The target is a GyrI-like domain-containing protein from Bacillales.

Target sequence: MNYKIEEKQAFEMFGVSTLVNADDENPFIEIPAFWTRCISDGTVNRIRTVAGLGDTSQIHGVLYNKKQENLSYMIGYFLPQSGLPDGFEKLQIPPQTYAIFSTGLYADGQSNIQDFWKRIWGEWFPSSNYESANGPELEMTYDRGNNMYEMEIWIPVVKKFGS

Starting minibinder: GVRELYERFQRQGDAGGEELLAEALAELREEAAAYRSDPNNEIRELGRAFASFLESVEANAKSVESALRALVIQADVVDEQVDRVRANQ

The two are predicted to dock like this:
């Protein structure tokens, strides 16, 4: 599994958010449904427009306010220099040290991001010197050209005590 | 359609439910694949999102009934948007 550890400064994002039931594997159904709805109703295109992005630009997801019963999920992008666009929510991301996991390049329709998340939590964390730091987590999506894509999952971490 | 398969599941109860779900997923995967090769970028993007949703339902749904219900709801959302985009071409 490709990963790196990086310290990042605070930054801001904007977008639209939904409350997701966090019971069991429910987020794995509700989050894709949210993406489908936001693409269908023009929200994703509106985010691209106000962020100054092209029609095919990829935008990102953020998991935050994680609690036992629920979490918040934002579809969004980096806050423009001109400030918060009308009709959108703003999210402050604190300075954090991230474990950043890359899928590598994949062709359209050949990524299973949910299996990737499951392997990070089920395989990488248990064998690492790190644990989750309980902050916002990001799903970054990049168009790498030639119908190839790459995702990064950013998870805030701290070193395990006594490792 | 997928709504017809859901209605058949509701009439049959649990018998044959997994087969109905497999049939629904196969039908919708073909639909998503057609959208992903559409000349219109908006339809291609919707097809990719829909395909991702279908994989999520197959991997994570707790019951045949909950899976079929989720498929019906999202298939309706997708079909309405595809119709809207094509009417505006």
């Amino acid at each position: 599994m490709n990963y790196k550890i990086e310290e990042k400064q605070a930054f801001e994002m904007f977008g639209v958010s939904t409350l997701v039931n966090a019971d069991d594997e429910n987020p794995f159904i509700e989050i894709p449904a949210f993406w489908t709805r936001c693409i269908s109703d023009g929200t994703v295109n509106r985010i691209r427009t106000v962020a100054g992005l092209g029609d095919t630009s990829q935008i990102h997801g953020v998991l935050y306010n994680k609690k036992q019963e629920n979490l918040s999920y934002m579809i969004g992008y980096f806050l423009p220099q001109s400030g918060l666009p009308d009709g959108f929510e703003k999210l402050q991301i604190p300075p954090q040290t991230y474990a950043i996991f890359s899928t590598g390049l994949y062709a359209d329709g050949q990524s299973n991001i949910q299996d990737f998340w499951k392997r990070i939590w089920g395989e990488w964390f248990p064998s690492s010197n790190y644990e989750s730091a309980n902050g916002p987590e990001l799903e970054m999506t990049y168009d790498r050209g030639n119908n190839m894509y790459e995702m990064e999952i950013w998870i805030p971490v701290v070193k395990k005590f006594g490792s | 359609g997928v709504r017809e398969l859901y209605e058949r599941f509701q009439r049959q109860g649990d018998a044959g439910g997994e087969e109905l779900l497999a049939e629904a997923l196969a039908e919708l995967r073909e639909e998503a694949a057609a959208y992903r090769s559409d000349p219109n970028n908006e339809i291609r993007e919707l097809g990719r999102a829909f395909a991702s949703f279908l994989e999520s339902v197959e991997a994570n749904a707790k019951s045949v009934e909950s899976a079929l219900r989720a498929l019906v709801i999202q298939a309706d959302v997708v079909d309405e948007q595809v119709d809207r985009v094509r009417a505006n071409q």

Every structure and outcome described here is computed rather than measured.

Trial 1. What does p.Asn60Arg + p.Lys62Gly do to predicted affinity for the target?

Result: It reduces it greatly, and the starting design remains the running best. Binder Asn60, on helix 3, rests against target Glu25, Phe28 and Ile29 and hydrogen-bonds to Gln114 and Lys118, while binder Lys62, in a loop, touches target Asp24. The variant cannot be placed reliably, so its contacts are unknown. A long, positive arginine may fit poorly beside target Lys118, but the glycine could also be responsible.

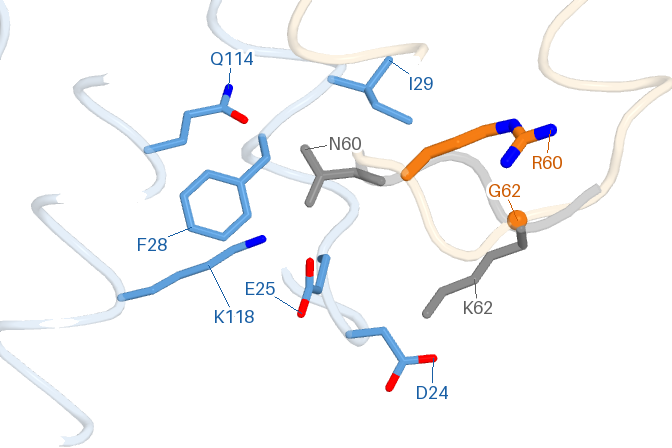
The p.Asn60Arg + p.Lys62Gly variant is laid onto the earlier pose, with old side chains gray, new ones orange and target residues, including Asp24, Gln114 and Lys118, blue. Only one of the repeated predictions is pictured each time, with dashes for its possible hydrogen bonds; only those that persist from model to model count as bonds in the text.

Trial 2. Would ordering p.Ala49Val + p.Ser52Asn give me a better predicted binder than I have now?

Result: Yes, a far better one by prediction, and it becomes the running best. On binder helix 3, Ala49 offers a backbone hydrogen bond to target Thr36, whereas valine lies against the nonpolar rings of target Pro32 and Trp35. Binder Ser52 has no stable partner, but asparagine reaches the target's Gly109–Ser111 loop and hydrogen-bonds to its backbone. Both mutations plausibly help, though they arrive together and the binder also shifts position.

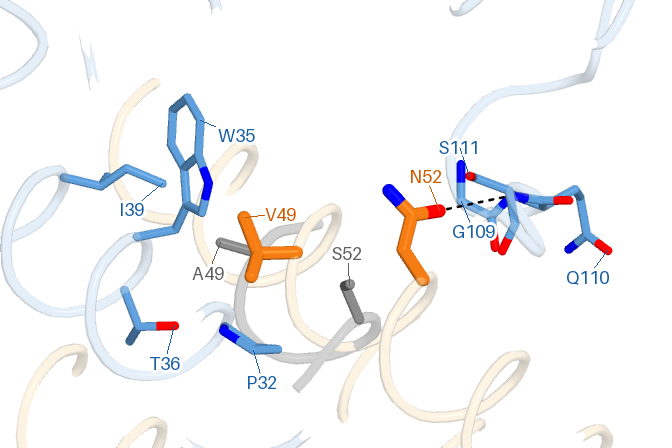
Mutations p.Ala49Val + p.Ser52Asn appear with target Pro32, Trp35, Gln110 and Ser111.

Trial 3. Is p.Asn52Asp + p.Phe53Met expected to be affinity-enhancing or affinity-reducing?

Result: Expected to be strongly reducing, so neither is kept. Binder Asp52 hydrogen-bonds to target Ser111 but loses asparagine's packing and backbone bonds along that loop, probably because aspartate lacks the amide's hydrogen-bond donor. Binder Met53 touches target Pro32 as phenylalanine does, although losing the ring may also matter.

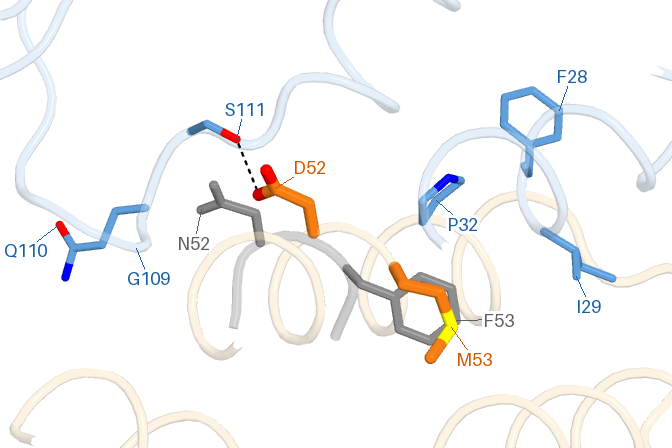
Mutations p.Asn52Asp + p.Phe53Met appear with target Pro32 and Ser111.

Trial 4. What does p.Glu55Asn do to predicted affinity?

Result: It raises it, and the mutation joins the running best. Binder Glu55, on helix 3, only grazes the target loop from Gly109 to Asn112. Asparagine hydrogen-bonds to the backbone of target Gly109 and Ser111. This single mutation suggests that a short, neutral amide suits the loop better than a longer acid.

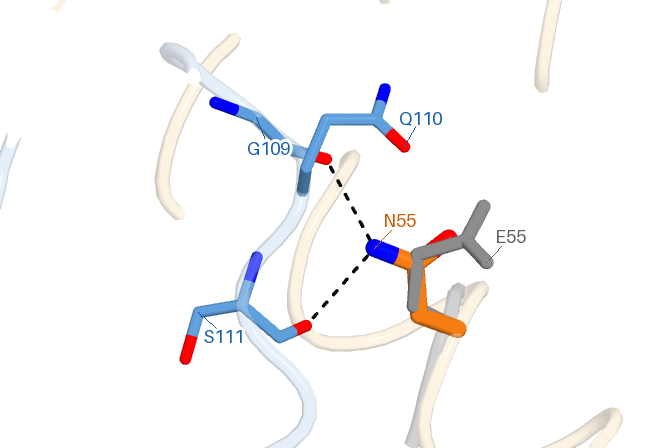
Mutation p.Glu55Asn is shown beside target Gly109, Gln110 and Ser111.

Trial 5. Would p.Lys62Tyr + p.Val85Thr give me a better predicted binder?

Result: No, a worse one in the model, and the running best stands. Binder Lys62 by now forms a salt bridge with target Asp24 and touches Glu25. Tyrosine keeps only the latter contact, and the missing charge may explain the decline. However, binder position 85, on helix 4, also trades packing against target Ser40 for a hydrogen bond.

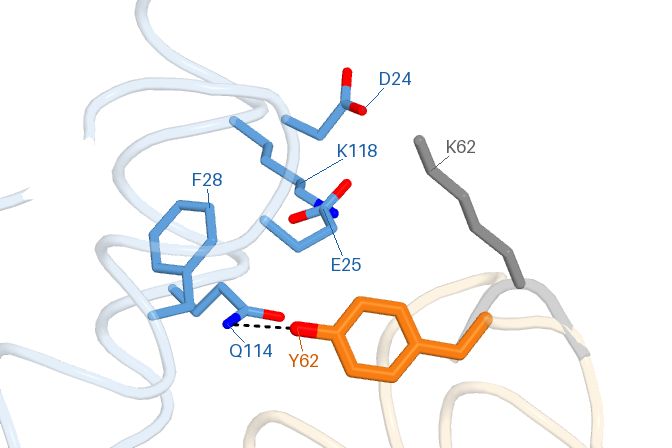
Mutation p.Lys62Tyr is shown beside target Asp24 and Glu25.

Trial 6. Is p.Arg36Leu + p.Asn41Phe expected to enhance or reduce affinity?

Result: Expected to do neither, so the pair is set aside. On binder helix 2, leucine gives up Arg36's salt bridge and hydrogen bond with target Asp108. On helix 3, phenylalanine replaces Asn41's bond to the backbone of target Asp55 with packing against Thr56. Either these polar contacts contribute little, or the new packing offsets their loss.

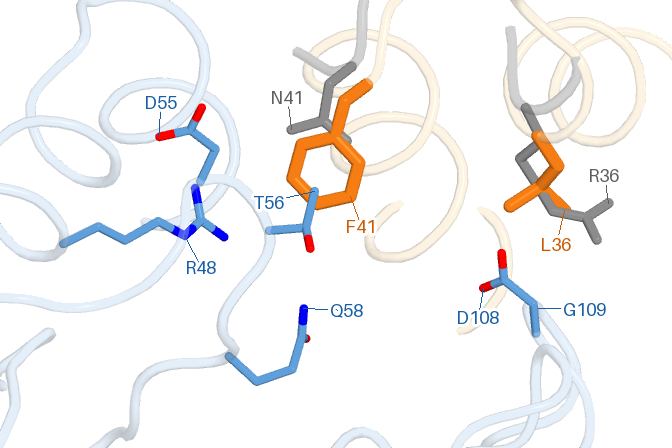
Mutations p.Arg36Leu + p.Asn41Phe appear with target Asp55, Thr56 and Asp108.

Trial 7. What does p.Asn41Pro + p.Arg84Thr do to modelled affinity?

Result: It reduces it, and both are dropped. Binder Pro41 loses the bond to target Asp55 and, unlike phenylalanine, finds no replacement contact. Proline may also distort helix 3, where binder Val49 loses touch with target Trp35. Binder position 84 only skims target Ser40 before and after, but its contribution cannot be excluded.

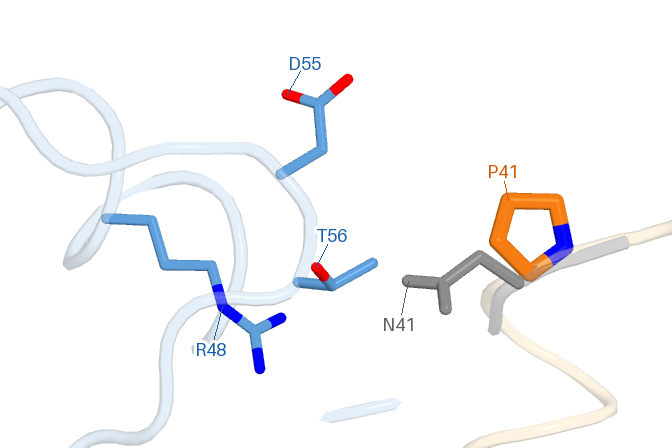
Mutation p.Asn41Pro is drawn with target Arg48, Asp55 and Thr56.

Trial 8. Would ordering p.Glu45Val + p.Asn55Ile give me a better predicted binder?

Result: No, it is predicted to be far worse, and the running best holds. Binder Val45 still touches target Ile39 but cannot form glutamate's salt bridge with target Arg48. Binder Ile55 lies against target Gln110, Ser111 and Asn112 without asparagine's hydrogen bonds. Both sites seem to prefer polar partners, though the two effects cannot be separated. Binder Val49 also loses its packing.

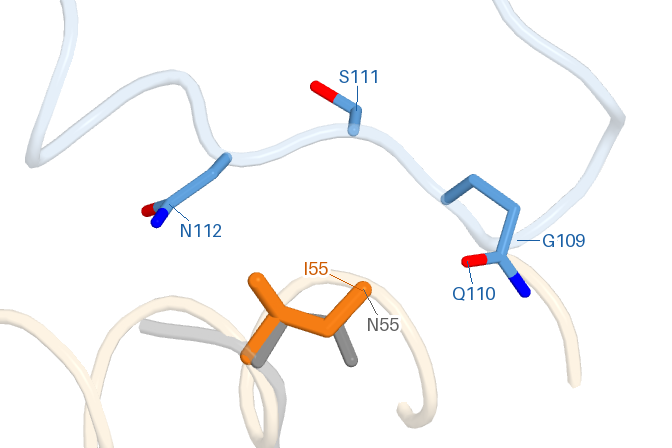
Mutation p.Asn55Ile is shown beside target Gly109 through Asn112.

Trial 9. Is p.Gln74Ile expected to be affinity-enhancing or affinity-reducing?

Result: Expected to be neither, so glutamine stays. Binder Gln74, on helix 4, touches target Pro32 and hydrogen-bonds to Thr36. Isoleucine instead meets target Ile29 and Ala33. Nonpolar packing on this target helix apparently makes up for the lost contacts.

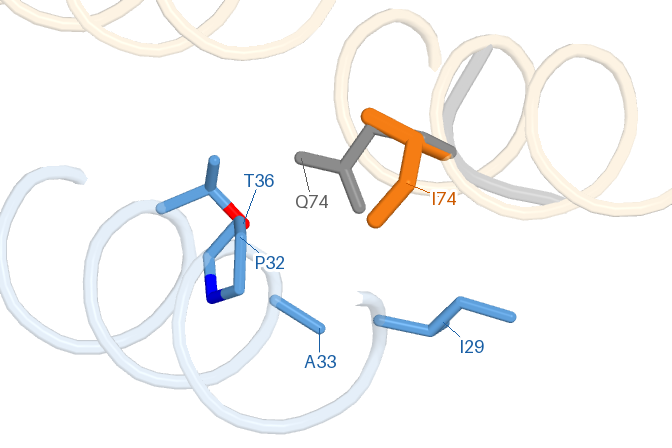
Mutation p.Gln74Ile is drawn with target Ile29, Pro32, Ala33 and Thr36.

Trial 10. What does p.Ser56Gln + p.Ala70Leu do to predicted affinity?

Result: It leaves it about the same, and neither is kept. On binder helix 3, Gln56 retains serine's contact with target Gln114 and adds Asn112. On helix 4, Leu70 touches target Ile29 just as alanine does. The added contacts bring no evident benefit.

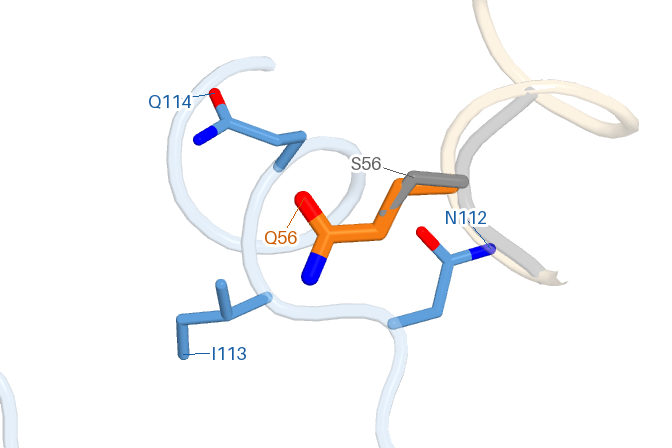
Mutation p.Ser56Gln is shown beside target Asn112, Ile113 and Gln114.

Trial 11. Would p.Glu45Gln + p.Ile73Asn give me a better predicted binder than the running best?

Result: No, a worse one by prediction, so both are dropped. Binder Gln45 stays against target Ile39, but its link to target Arg48 changes from a salt bridge to a hydrogen bond. As with valine here, losing the negative charge is a plausible cause. Binder Ile73 hardly reaches target Ile29 and asparagine has no lasting contact, though it might unsettle helix 4.

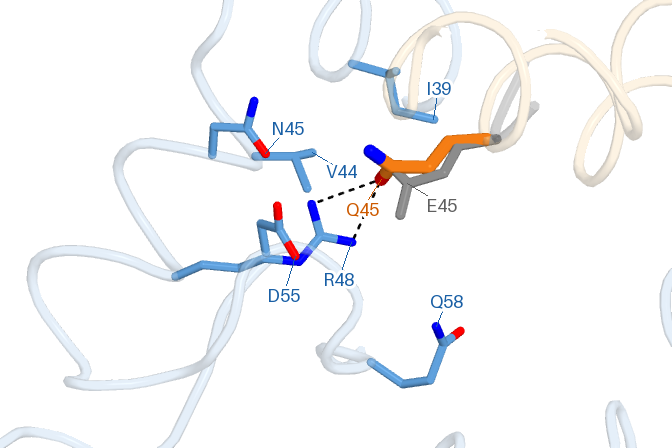
Mutation p.Glu45Gln is drawn with target Ile39 and Arg48.

Trial 12. Is p.Arg48Gln + p.Val85Phe expected to enhance or reduce affinity?

Result: Expected to reduce it, leaving the running best unchanged. The binder's own Arg48, on helix 3, forms a salt bridge with target Asp108 and hydrogen-bonds to Tyr149. Glutamine hydrogen-bonds to Asp108 but loses the charge pairing and the tyrosine contact, which may account for the decline. Binder Phe85 touches target Ser40 as valine does, though its bulk could also play a part.

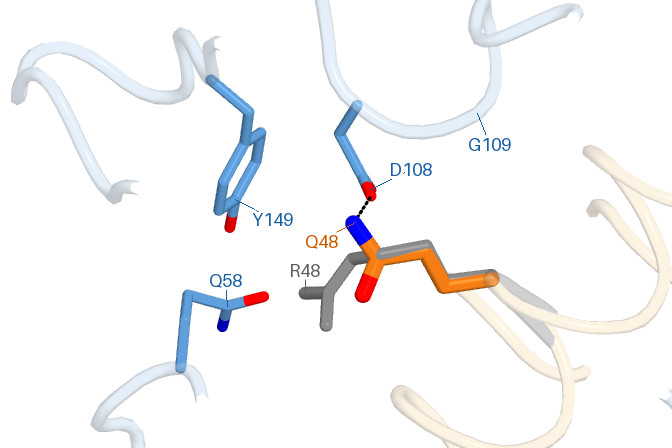
Mutation p.Arg48Gln is shown beside target Asp108 and Tyr149.

Trial 13. What does p.Leu46Ile + p.Gln81Ala do to computed affinity?

Result: It raises it, and both enter the running best. Binder Ile46, on helix 3, meets target Thr36 and Ile39, as leucine does. On helix 4, Ala81 gives up glutamine's hydrogen bonds to target Ser40 and nearly all its packing. These local contacts do not explain the gain. The helices may settle more comfortably, since binder Glu42, Arg48 and Asn60 gain packing against target Ile39, Tyr149 and Gln114, respectively.

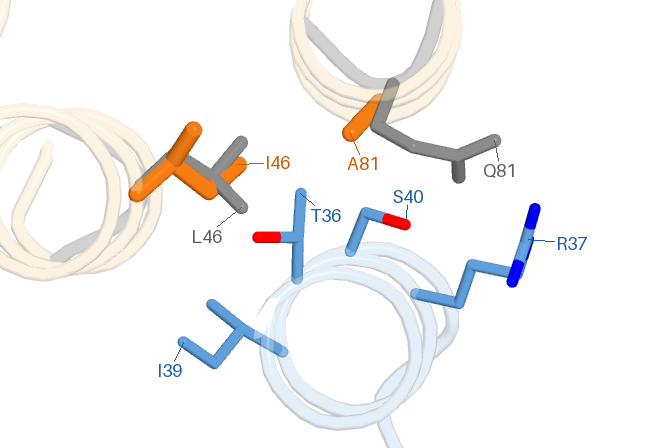
Mutations p.Leu46Ile + p.Gln81Ala appear with target Thr36, Arg37, Ile39 and Ser40.

Trial 14. Would ordering p.Arg36His give me a better predicted binder?

Result: No, a roughly equivalent one in the model, so arginine stays. Binder His36 still touches and hydrogen-bonds to target Asp108, without the salt bridge. Together with the earlier leucine variant, this suggests that position 36 does not need a charge.

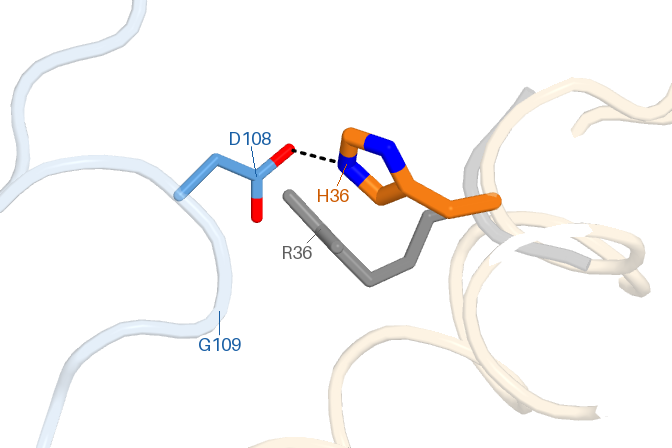
Mutation p.Arg36His is drawn with target Asp108 and Gly109.

Trial 15. Is p.Gln74Met expected to be affinity-enhancing or affinity-reducing?

Result: Expected to be neither, and it is not carried forward. Binder Met74 keeps glutamine's contact with target Pro32 and adds Ala33, while contacts elsewhere come and go. Given the similar result with isoleucine, this position appears tolerant.

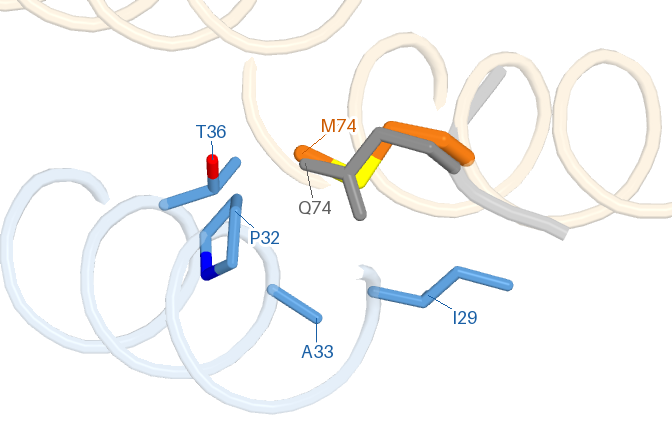
Mutation p.Gln74Met is shown beside target Pro32 and Ala33.

Trial 16. What does p.Val77Glu + p.Ala81Arg do to predicted affinity?

Result: It reduces it sharply, and neither is kept. On binder helix 4, Val77 sits against target Ala33, Thr36 and Arg37, whereas glutamate retains only Arg37. Binder Arg81 reaches target Ser40 and Asp41, where alanine makes little contact. The binder shifts, and its Arg36 loses the salt bridge to target Asp108. Larger, charged side chains may crowd this face, though either mutation could dominate.

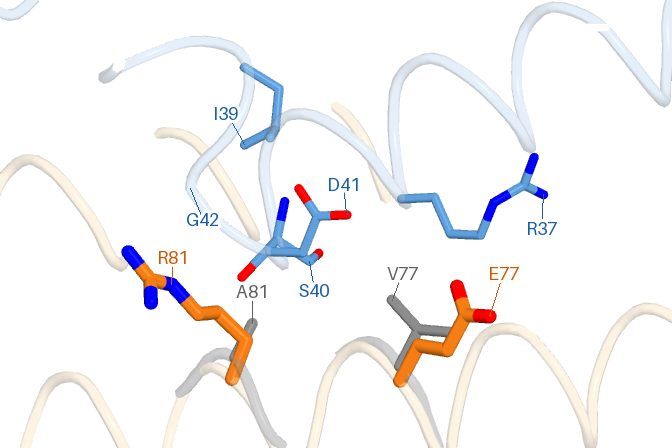
Mutations p.Val77Glu + p.Ala81Arg appear with target Arg37, Ser40 and Asp41, the old binder laid onto the new pose.

The overall best design carries p.Leu46Ile + p.Ala49Val + p.Ser52Asn + p.Glu55Asn + p.Gln81Ala. It has a confidently modelled interface and is predicted to bind far better than the starting design.

Final sequence: GVRELYERFQRQGDAGGEELLAEALAELREEAAAYRSDPNNEIREIGRVFANFLNSVEANAKSVESALRALVIQADVVDEAVDRVRANQ

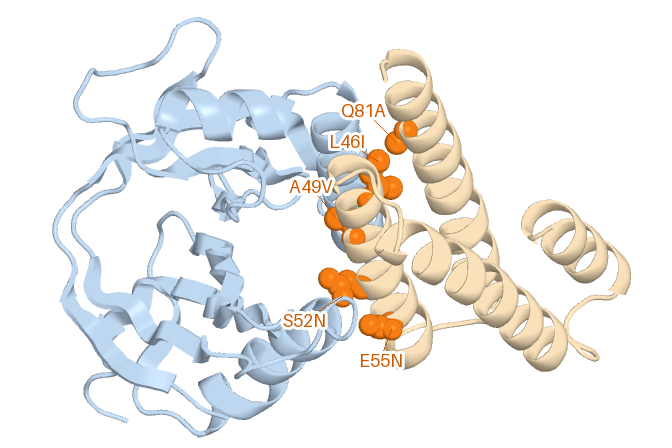
The whole final complex shows the target in pale blue, the binder in pale orange and side chains that differ from the start as orange spheres.

The predictions favor a binder whose helix 3 carries most of the interface. Asparagines at binder positions 52 and 55 hydrogen-bond to the backbone of the target's Gly109–Ser111 loop, with Asn55 supported by a single mutation. Nonpolar binder residues Ile46, Val49 and Phe53 cover the target helix from Ile29 to Ile39, backed on helix 4 by valines at 77 and 85 and a small residue at 81.

They also favor matched charges: binder Glu45 with target Arg48, binder Arg48 with target Asp108, and binder Lys62 with target Asp24. Binder positions 36 and 74 accept varied side chains, and enlarging 56 and 70 together changes little.

The modelled results argue against removing those three charges, putting an acid at binder position 52, an acid or a nonpolar residue at 55, proline at 41, or long charged side chains at 77 and 81. Most of these cautions come from paired mutations, so each position's share remains an inference.